# Substitutions in a minibinder against a ribonuclease HI family protein

The target is a ribonuclease HI family protein from a Deltaproteobacteria bacterium.

Target sequence: MTAAVPDTGGLLIYTDGACRGNPGPSGAGWVICTAAGKVLGQGCAFLGHRTNNEAEYLAAAMGLTAAQQFHVDRVTLCADSQLLVRQVQGQYQVRNARILPLYRALMQVAATYRQFSARHVYREQNAAADAQANRGIDTRPQGAAP

Starting binder sequence: MKKKGKSKEEKEKEKERKKREDLYVILIFFNIFAAALKALKKRIKESGGNGPPELIEELRKLAKMRINFFKIFLEDMNQ

Here is the predicted structure of the unmutated complex.
Amino acid sequence: MTAAVPDTGGLLIYTDGACRGNPGPSGAGWVICTAAGKVLGQGCAFLGHRTNNEAEYLAAAMGLTAAQQFHVDRVTLCADSQLLVRQVQGQYQVRNARILPLYRALMQVAATYRQFSARHVYREQNAAADAQANRGIDTRPQGAAP
Amino acid sequence: MKKKGKSKEEKEKEKERKKREDLYVILIFFNIFAAALKALKKRIKESGGNGPPELIEELRKLAKMRINFFKIFLEDMNQ
């Protein structure tokens, strides 16, 4: 990894799924950055009751979809789920019936980019996306009064 | 409800809840996608109204992706 070299042609898309219980109330978070670290956009969503893995996939798909507004050729999905990253890279098979449609949706969005790759990042490197995912849970948009 | 696990009525209610939560997620994707299309249309307009061919092709790809997204979720929800 080369530090401090501007790359205005590519984006890093940090995504994270949060889950309070597995399954449990879940949120998606994403943060879209230039290689230099400038945040171009971010967001969150409440996902209803999902497993950890479902939340991770939904967050990745939402982040990639949101990044389309910037019309760039190259994106790197940055996630702290090793399983997701390896499945997206084609190294591990997706066998879970609940995950397979989410995997297909994610790969459809990824295919809209001319250059797509996925990278594992450690949790400490993904803190902003994690904060967004938890915000998605805390802002329960569909909840009736408790 | 008087069952240890799930009665037919409880299974139907849980199926409806999952369908509602999936529809809500679809709406979130739709809103994110709409924002991306709006931003792309703005960029095309700012480049003189017709934009280069790669921007037009990007618009087509986004439209196709939306159709495939709905197919995946709708097929998964109901058969």

All the structures and binding effects described here are predicted by computer, and none has been measured.

## 1. How does the binder fare with Ala36→Tyr + Phe69→Ala?

The candidate ranks far worse than the starting design, which remains the baseline. Ala36, in the binder's first helix, sits against target Gln68 and Gln69, while Phe69, in its second helix, covers target Ala105 and Val109. The candidate has no reliable pose. Tyrosine may crowd one site or alanine leave a hollow at the other, but the effects cannot be separated.

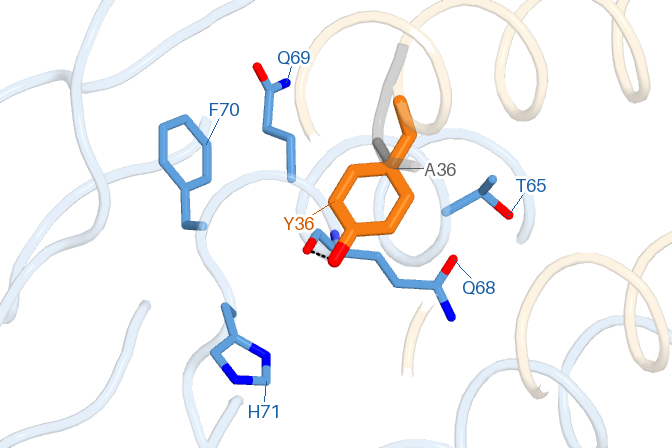
Ala36→Tyr near target Gln68, Gln69 and His71, with the old side chain gray, the new one orange and target residues blue. Dashes in these pictures mark polar contacts in a single prediction; the text follows the consensus of the predictions, so the two can differ.

## 2. What happens with binder Phe29→Trp + Met65→Gln?

This pair ranks far worse, with no dependable placement on the target, and is dropped. In the baseline, first-helix Phe29 rests on target Leu58, Ala61 and Met62, and second-helix Met65 on target Val109 and Thr112. Both patches are largely nonpolar, so tryptophan's bulk or glutamine's polar amide could each be a poor fit.

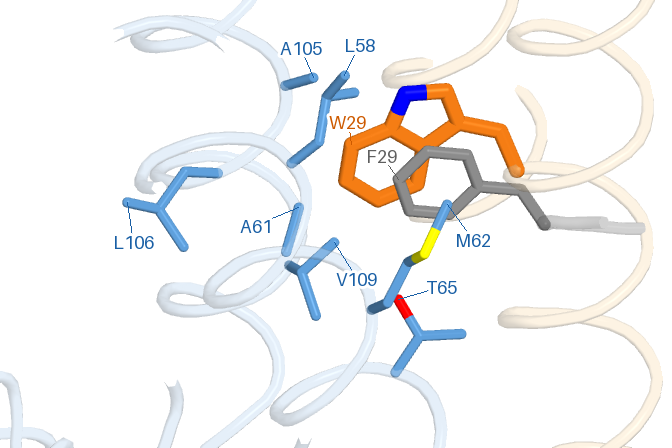
Phe29→Trp, laid onto the earlier design's pose, near target Leu58, Ala61 and Met62.

## 3. What do binder Phe29→Met + Arg43→Met do?

Predicted binding is much weaker, so the baseline stands. Methionine replaces both the flat ring on target Leu58, Ala61 and Met62 and the charged first-helix side chain against target His71. No convincing pose emerges. Both candidates that alter Phe29 fall sharply, which suggests the ring matters, although each carries a second substitution.

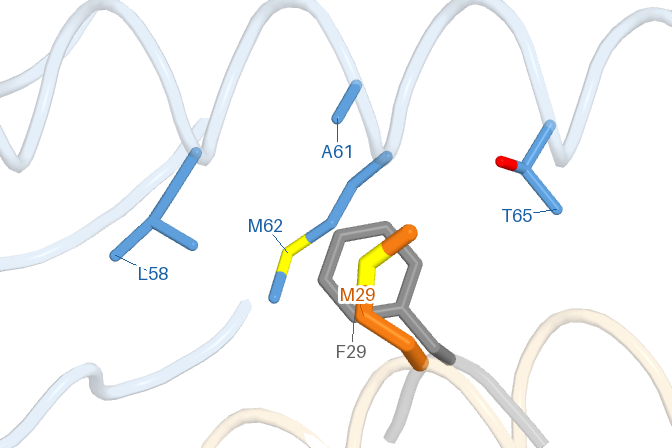
Phe29→Met beside target Leu58, Ala61, Met62 and Thr65.

## 4. What is the effect of binder Tyr24→Arg?

The candidate ranks better and becomes the baseline. Tyr24, in the first helix, only grazes target Phe46 and Pro141, whereas arginine settles against Phe46. Its flexible chain and positively charged tip plausibly suit that aromatic ring. The gain comes even though binder Val25 loses contact with target Leu47.

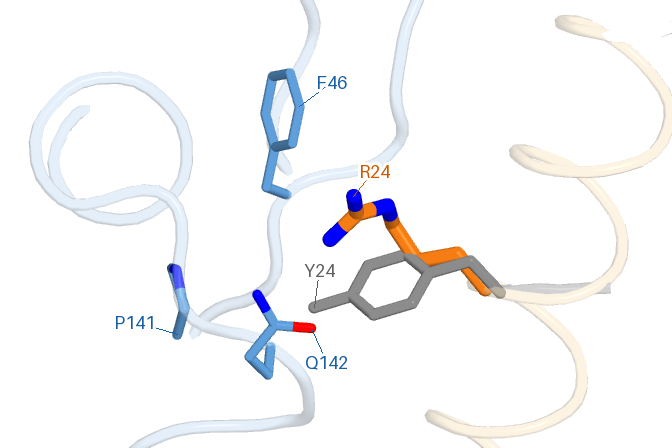
Tyr24→Arg beside target Phe46, Pro141 and Gln142.

## 5. How does the binder respond to Glu21→Gln + Ala36→Asp?

Predicted binding is weaker, and neither substitution is kept. Gln21, in the first helix, preserves glutamate's packing on target Gly48 and His49 and its hydrogen bonds with His49 and Arg50. Asp36 touches target Gln69 but not Gln68. Binder Ala39 and Phe73 lose contacts, while Phe29 and Arg43 gain some. The cost could lie in removing a charge at position 21 or pressing one against the target at 36.

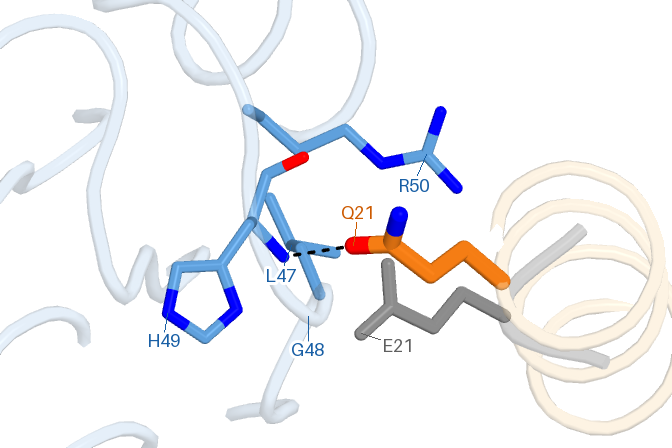
Glu21→Gln beside target Gly48, His49 and Arg50.

## 6. What comes of binder Phe69→Met?

The ranking is essentially unchanged, and the baseline keeps phenylalanine. Methionine still meets target Val109 but no longer Ala105, and binder Phe73 comes away from target Leu102. A sizeable nonpolar side chain seems to be enough here, even without a ring.

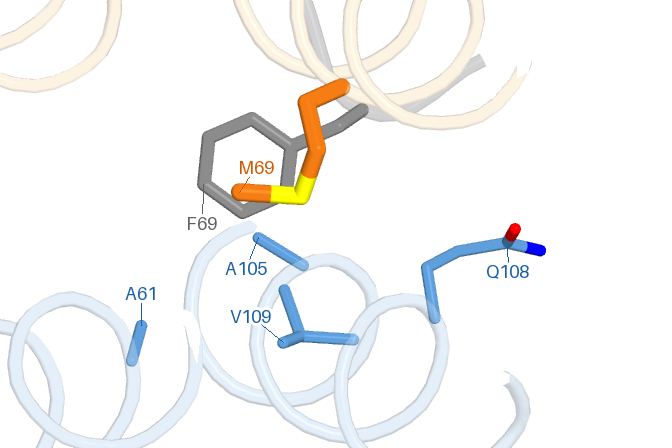
Phe69→Met near target Ala105, Gln108 and Val109.

## 7. How does the binder fare with Glu21→Tyr + Ile28→Tyr?

It ranks far worse, and both substitutions are discarded. In the baseline, Glu21 hydrogen-bonds to the backbone of target His49, and Ile28, farther along the first helix, fits against target Ala45, Met62 and Gly143. With the tyrosines, the pose becomes uncertain. Either large ring might be hard to accommodate so close to the target's backbone.

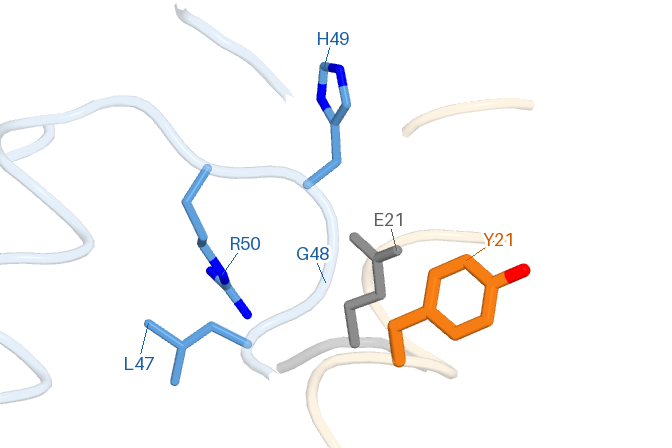
Glu21→Tyr, laid onto the earlier design's pose, near target Gly48, His49 and Arg50.

## 8. What happens with binder Glu21→Leu?

Predicted binding is far weaker, and glutamate stays. This substitution alone leaves the binder without a reliable pose. Leucine's side chain cannot make glutamate's hydrogen bond to the backbone of target His49. The target strand probably needs a polar partner here, which fits glutamine's retention of the pose.

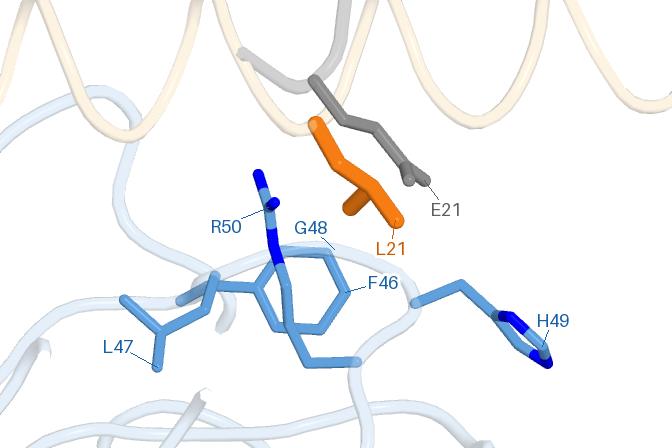
Glu21→Leu, laid onto the earlier design's pose, near target Gly48, His49 and Arg50.

## 9. What is the effect of binder Leu40→Val?

The candidate ranks about level with the baseline and is not adopted. Leu40, in the first helix, leans on target His71, while the shorter valine has no lasting contact with the target. Elsewhere, binder Ile72 picks up target Gln108. Leucine's contact with this loop appears dispensable, unless the new packing makes up for it.

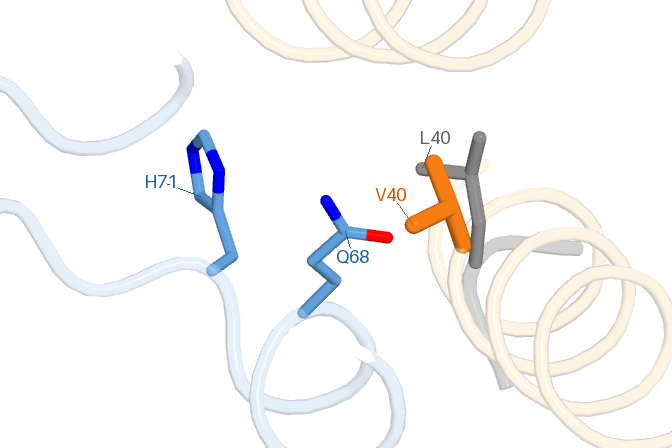
Leu40→Val near target Gln68 and His71.

## 10. What does binder Arg43→Ser do?

It ranks worse, so arginine remains. In this baseline, Arg43 packs against target His71 and hydrogen-bonds to the backbone of target Phe70. Serine keeps neither interaction. It is polar but probably too short to span the gap.

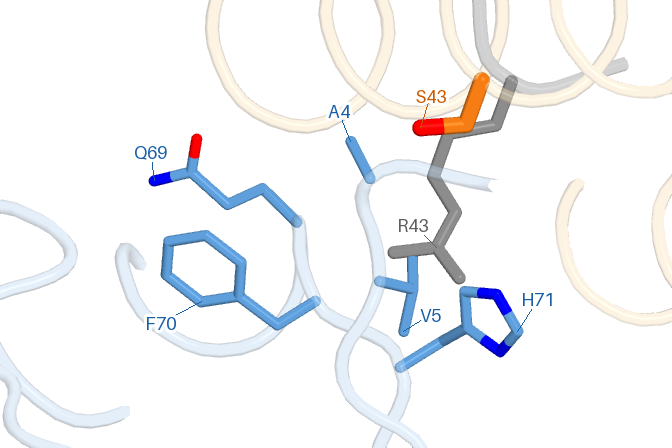
Arg43→Ser near target Gln69, Phe70 and His71.

## 11. What comes of binder Glu21→Asp + Phe73→Leu?

Predicted binding is stronger, and the baseline takes on both substitutions. Asp21 gives up packing on target His49 but still touches Gly48, bonds to the His49 backbone, and bonds to Arg50 through its own backbone. In the second helix, Leu73 keeps target Ala105 while letting go of Leu58 and Leu102, and binder Ile72 gains target Gln108.

A shorter acid may hold the same bonds with less flexibility, or leucine may let the helix settle. The contacts do not show which substitution helps.

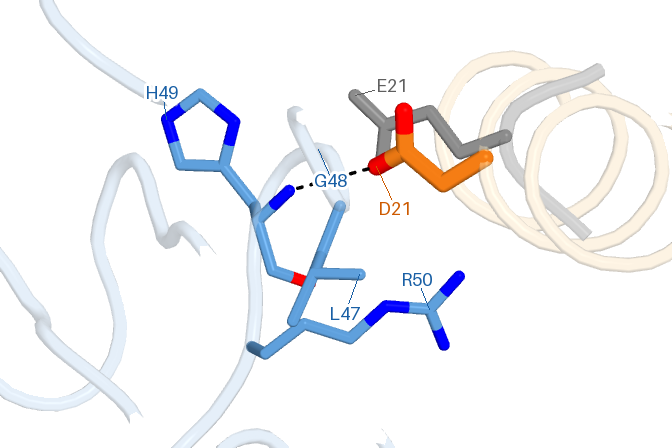
Glu21→Asp beside target Gly48, His49 and Arg50.

## 12. How does the binder respond to Asp21→Glu + Val25→Ile?

The pair ranks worse and is set aside. Glu21 keeps target Gly48 and the bond to the His49 backbone, but the bond to Arg50 disappears. Ile25, a helical turn away, touches target Leu47 without valine's contact with Leu58. Binder Arg24 gains a bond to the backbone of target Phe46, and binder Leu55 meets target His71.

The longer side chains may shift the first helix. Because they change together, this does not establish that aspartate beats glutamate.

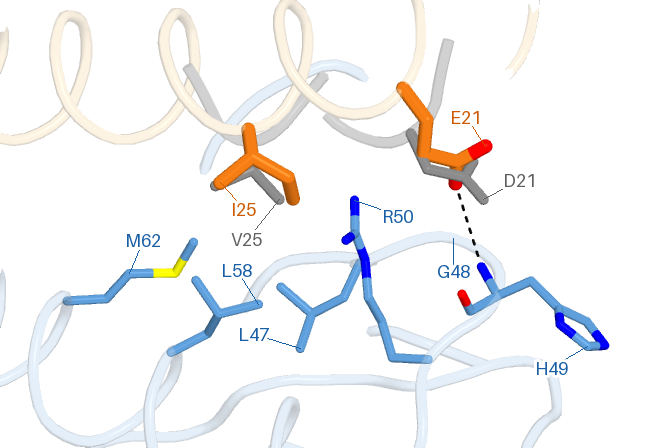
Asp21→Glu + Val25→Ile near target Leu47, His49, Arg50 and Leu58.

## 13. How does the binder fare with Met65→Leu + Asn68→Lys?

This candidate ranks better, and both second-helix substitutions enter the baseline. Leu65 retains methionine's contacts with target Val109 and Thr112 and adds Gln108. Lys68, like asparagine, only brushes Gln108. Target His71 gains binder Leu55 as a neighbor and loses Leu40.

Branched leucine may fill its patch more snugly, while lysine favors a helix more than asparagine does. Either could account for the gain.

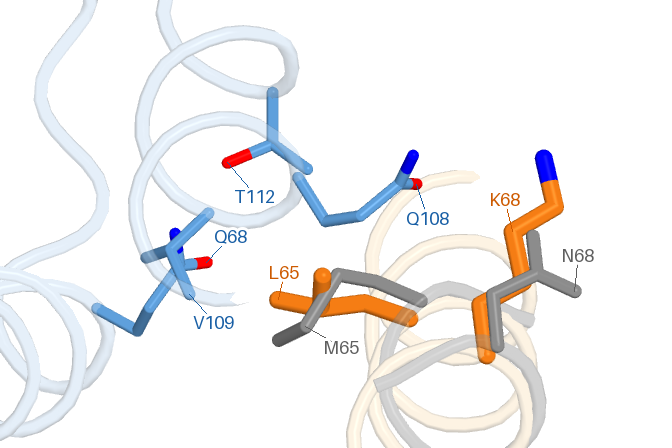
Met65→Leu + Asn68→Lys near target Gln108, Val109 and Thr112.

## 14. What happens with binder Ala36→Leu?

Predicted binding is about the same, and alanine stays. Leucine extends this position's contact from target Gln69 to Thr65 and Gln68. Binder Arg43 also bonds to target His71, and binder Lys68 packs on target Gln108. However, binder Ile32, Ala39 and Leu55 lose touch with target Trp30, Gln69 and His71, respectively. The extra bulk seems to redistribute packing without improving it.

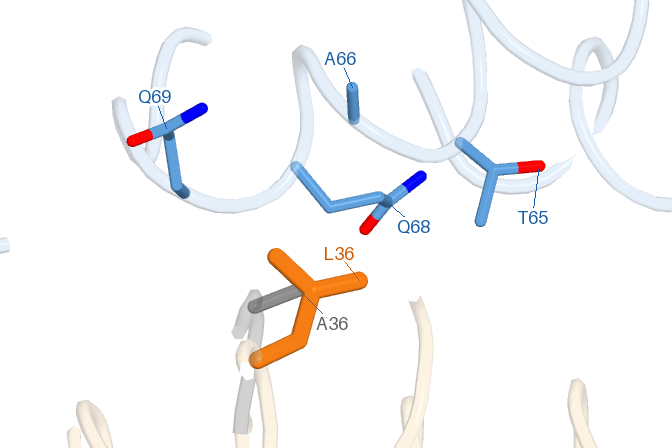
Ala36→Leu beside target Thr65, Gln68 and Gln69.

## 15. What do binder Arg43→Gln + Gly51→Glu do?

The ranking hardly moves, so neither is carried forward. Arg43 makes only glancing contact with target His71 in this baseline, whereas glutamine hydrogen-bonds to it and to the backbone of target Gln69. Position 51, in the binder's loop, has no persistent target contact as either residue. The new bonds may merely replace bonds to water.

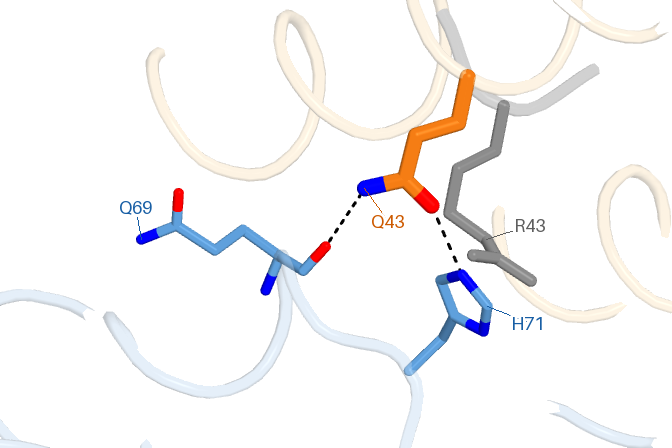
Arg43→Gln beside target Gln69 and His71.

## 16. What comes of binder Ala36→Leu + Arg43→Gln?

Together they rank roughly even with the baseline, which is retained. Leu36 again spreads over target Thr65, Gln68 and Gln69, Gln43 bonds to target His71, and binder Lys68 meets target Gln108. Meanwhile, binder Ile32 loses target Trp30 and Ala66, and binder Ala39 loses target Gln69. As with leucine alone, the gains and losses appear to cancel.

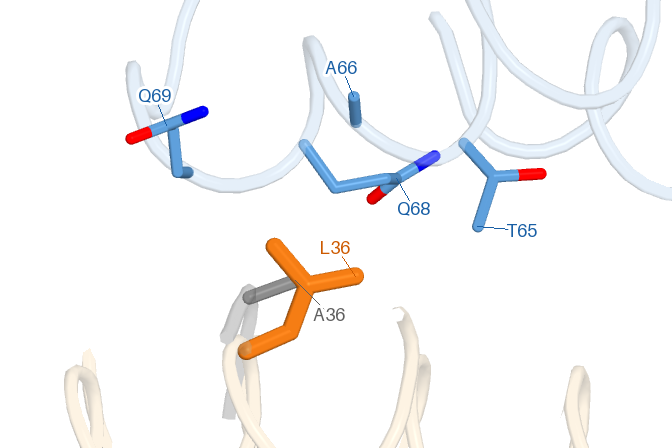
Ala36→Leu near target Thr65, Ala66, Gln68 and Gln69.

## The resulting design

The best design is candidate 13, which carries Glu21→Asp + Tyr24→Arg + Met65→Leu + Asn68→Lys + Phe73→Leu. It ranks far better than the start, and its interface is predicted with confidence.

Final binder sequence: MKKKGKSKEEKEKEKERKKRDDLRVILIFFNIFAAALKALKKRIKESGGNGPPELIEELRKLAKLRIKFFKILLEDMNQ

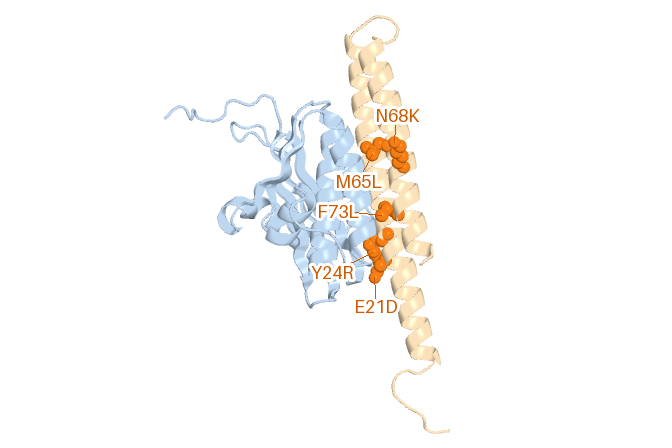
The whole final complex, with the target pale blue, the binder pale orange and side chains that differ from the start as orange spheres.

## What this target wants from a binder

Along the target's strand, the predictions favor a hydrogen-bond acceptor at binder position 21, facing the His49 backbone. Aspartate or glutamate serves, while leucine is very costly. Arginine is preferred to tyrosine at position 24, against target Phe46, and binder Asp22 forms a salt bridge with target Arg50.

The modelled core is nonpolar. Binder Val25, Ile28, Phe29 and Ile32 cover the surface around target Leu58, Ala61, Met62 and Thr65. Binder Leu65, Phe69 and Ile72 line the target helix from Pro101 to Thr112, with methionine tolerated at 69. Tyrosine at 28 or 36, aspartate at 36, replacements for Phe29, glutamine at 65 and alanine at 69 all warrant caution, though each ranks worse only as part of a pair.

Near target Gln69 and His71, the predictions favor a long polar side chain at binder position 43, arginine or glutamine, over serine. Alanine suffices at 36, and extra contacts along this edge bring no clear gain in predicted binding.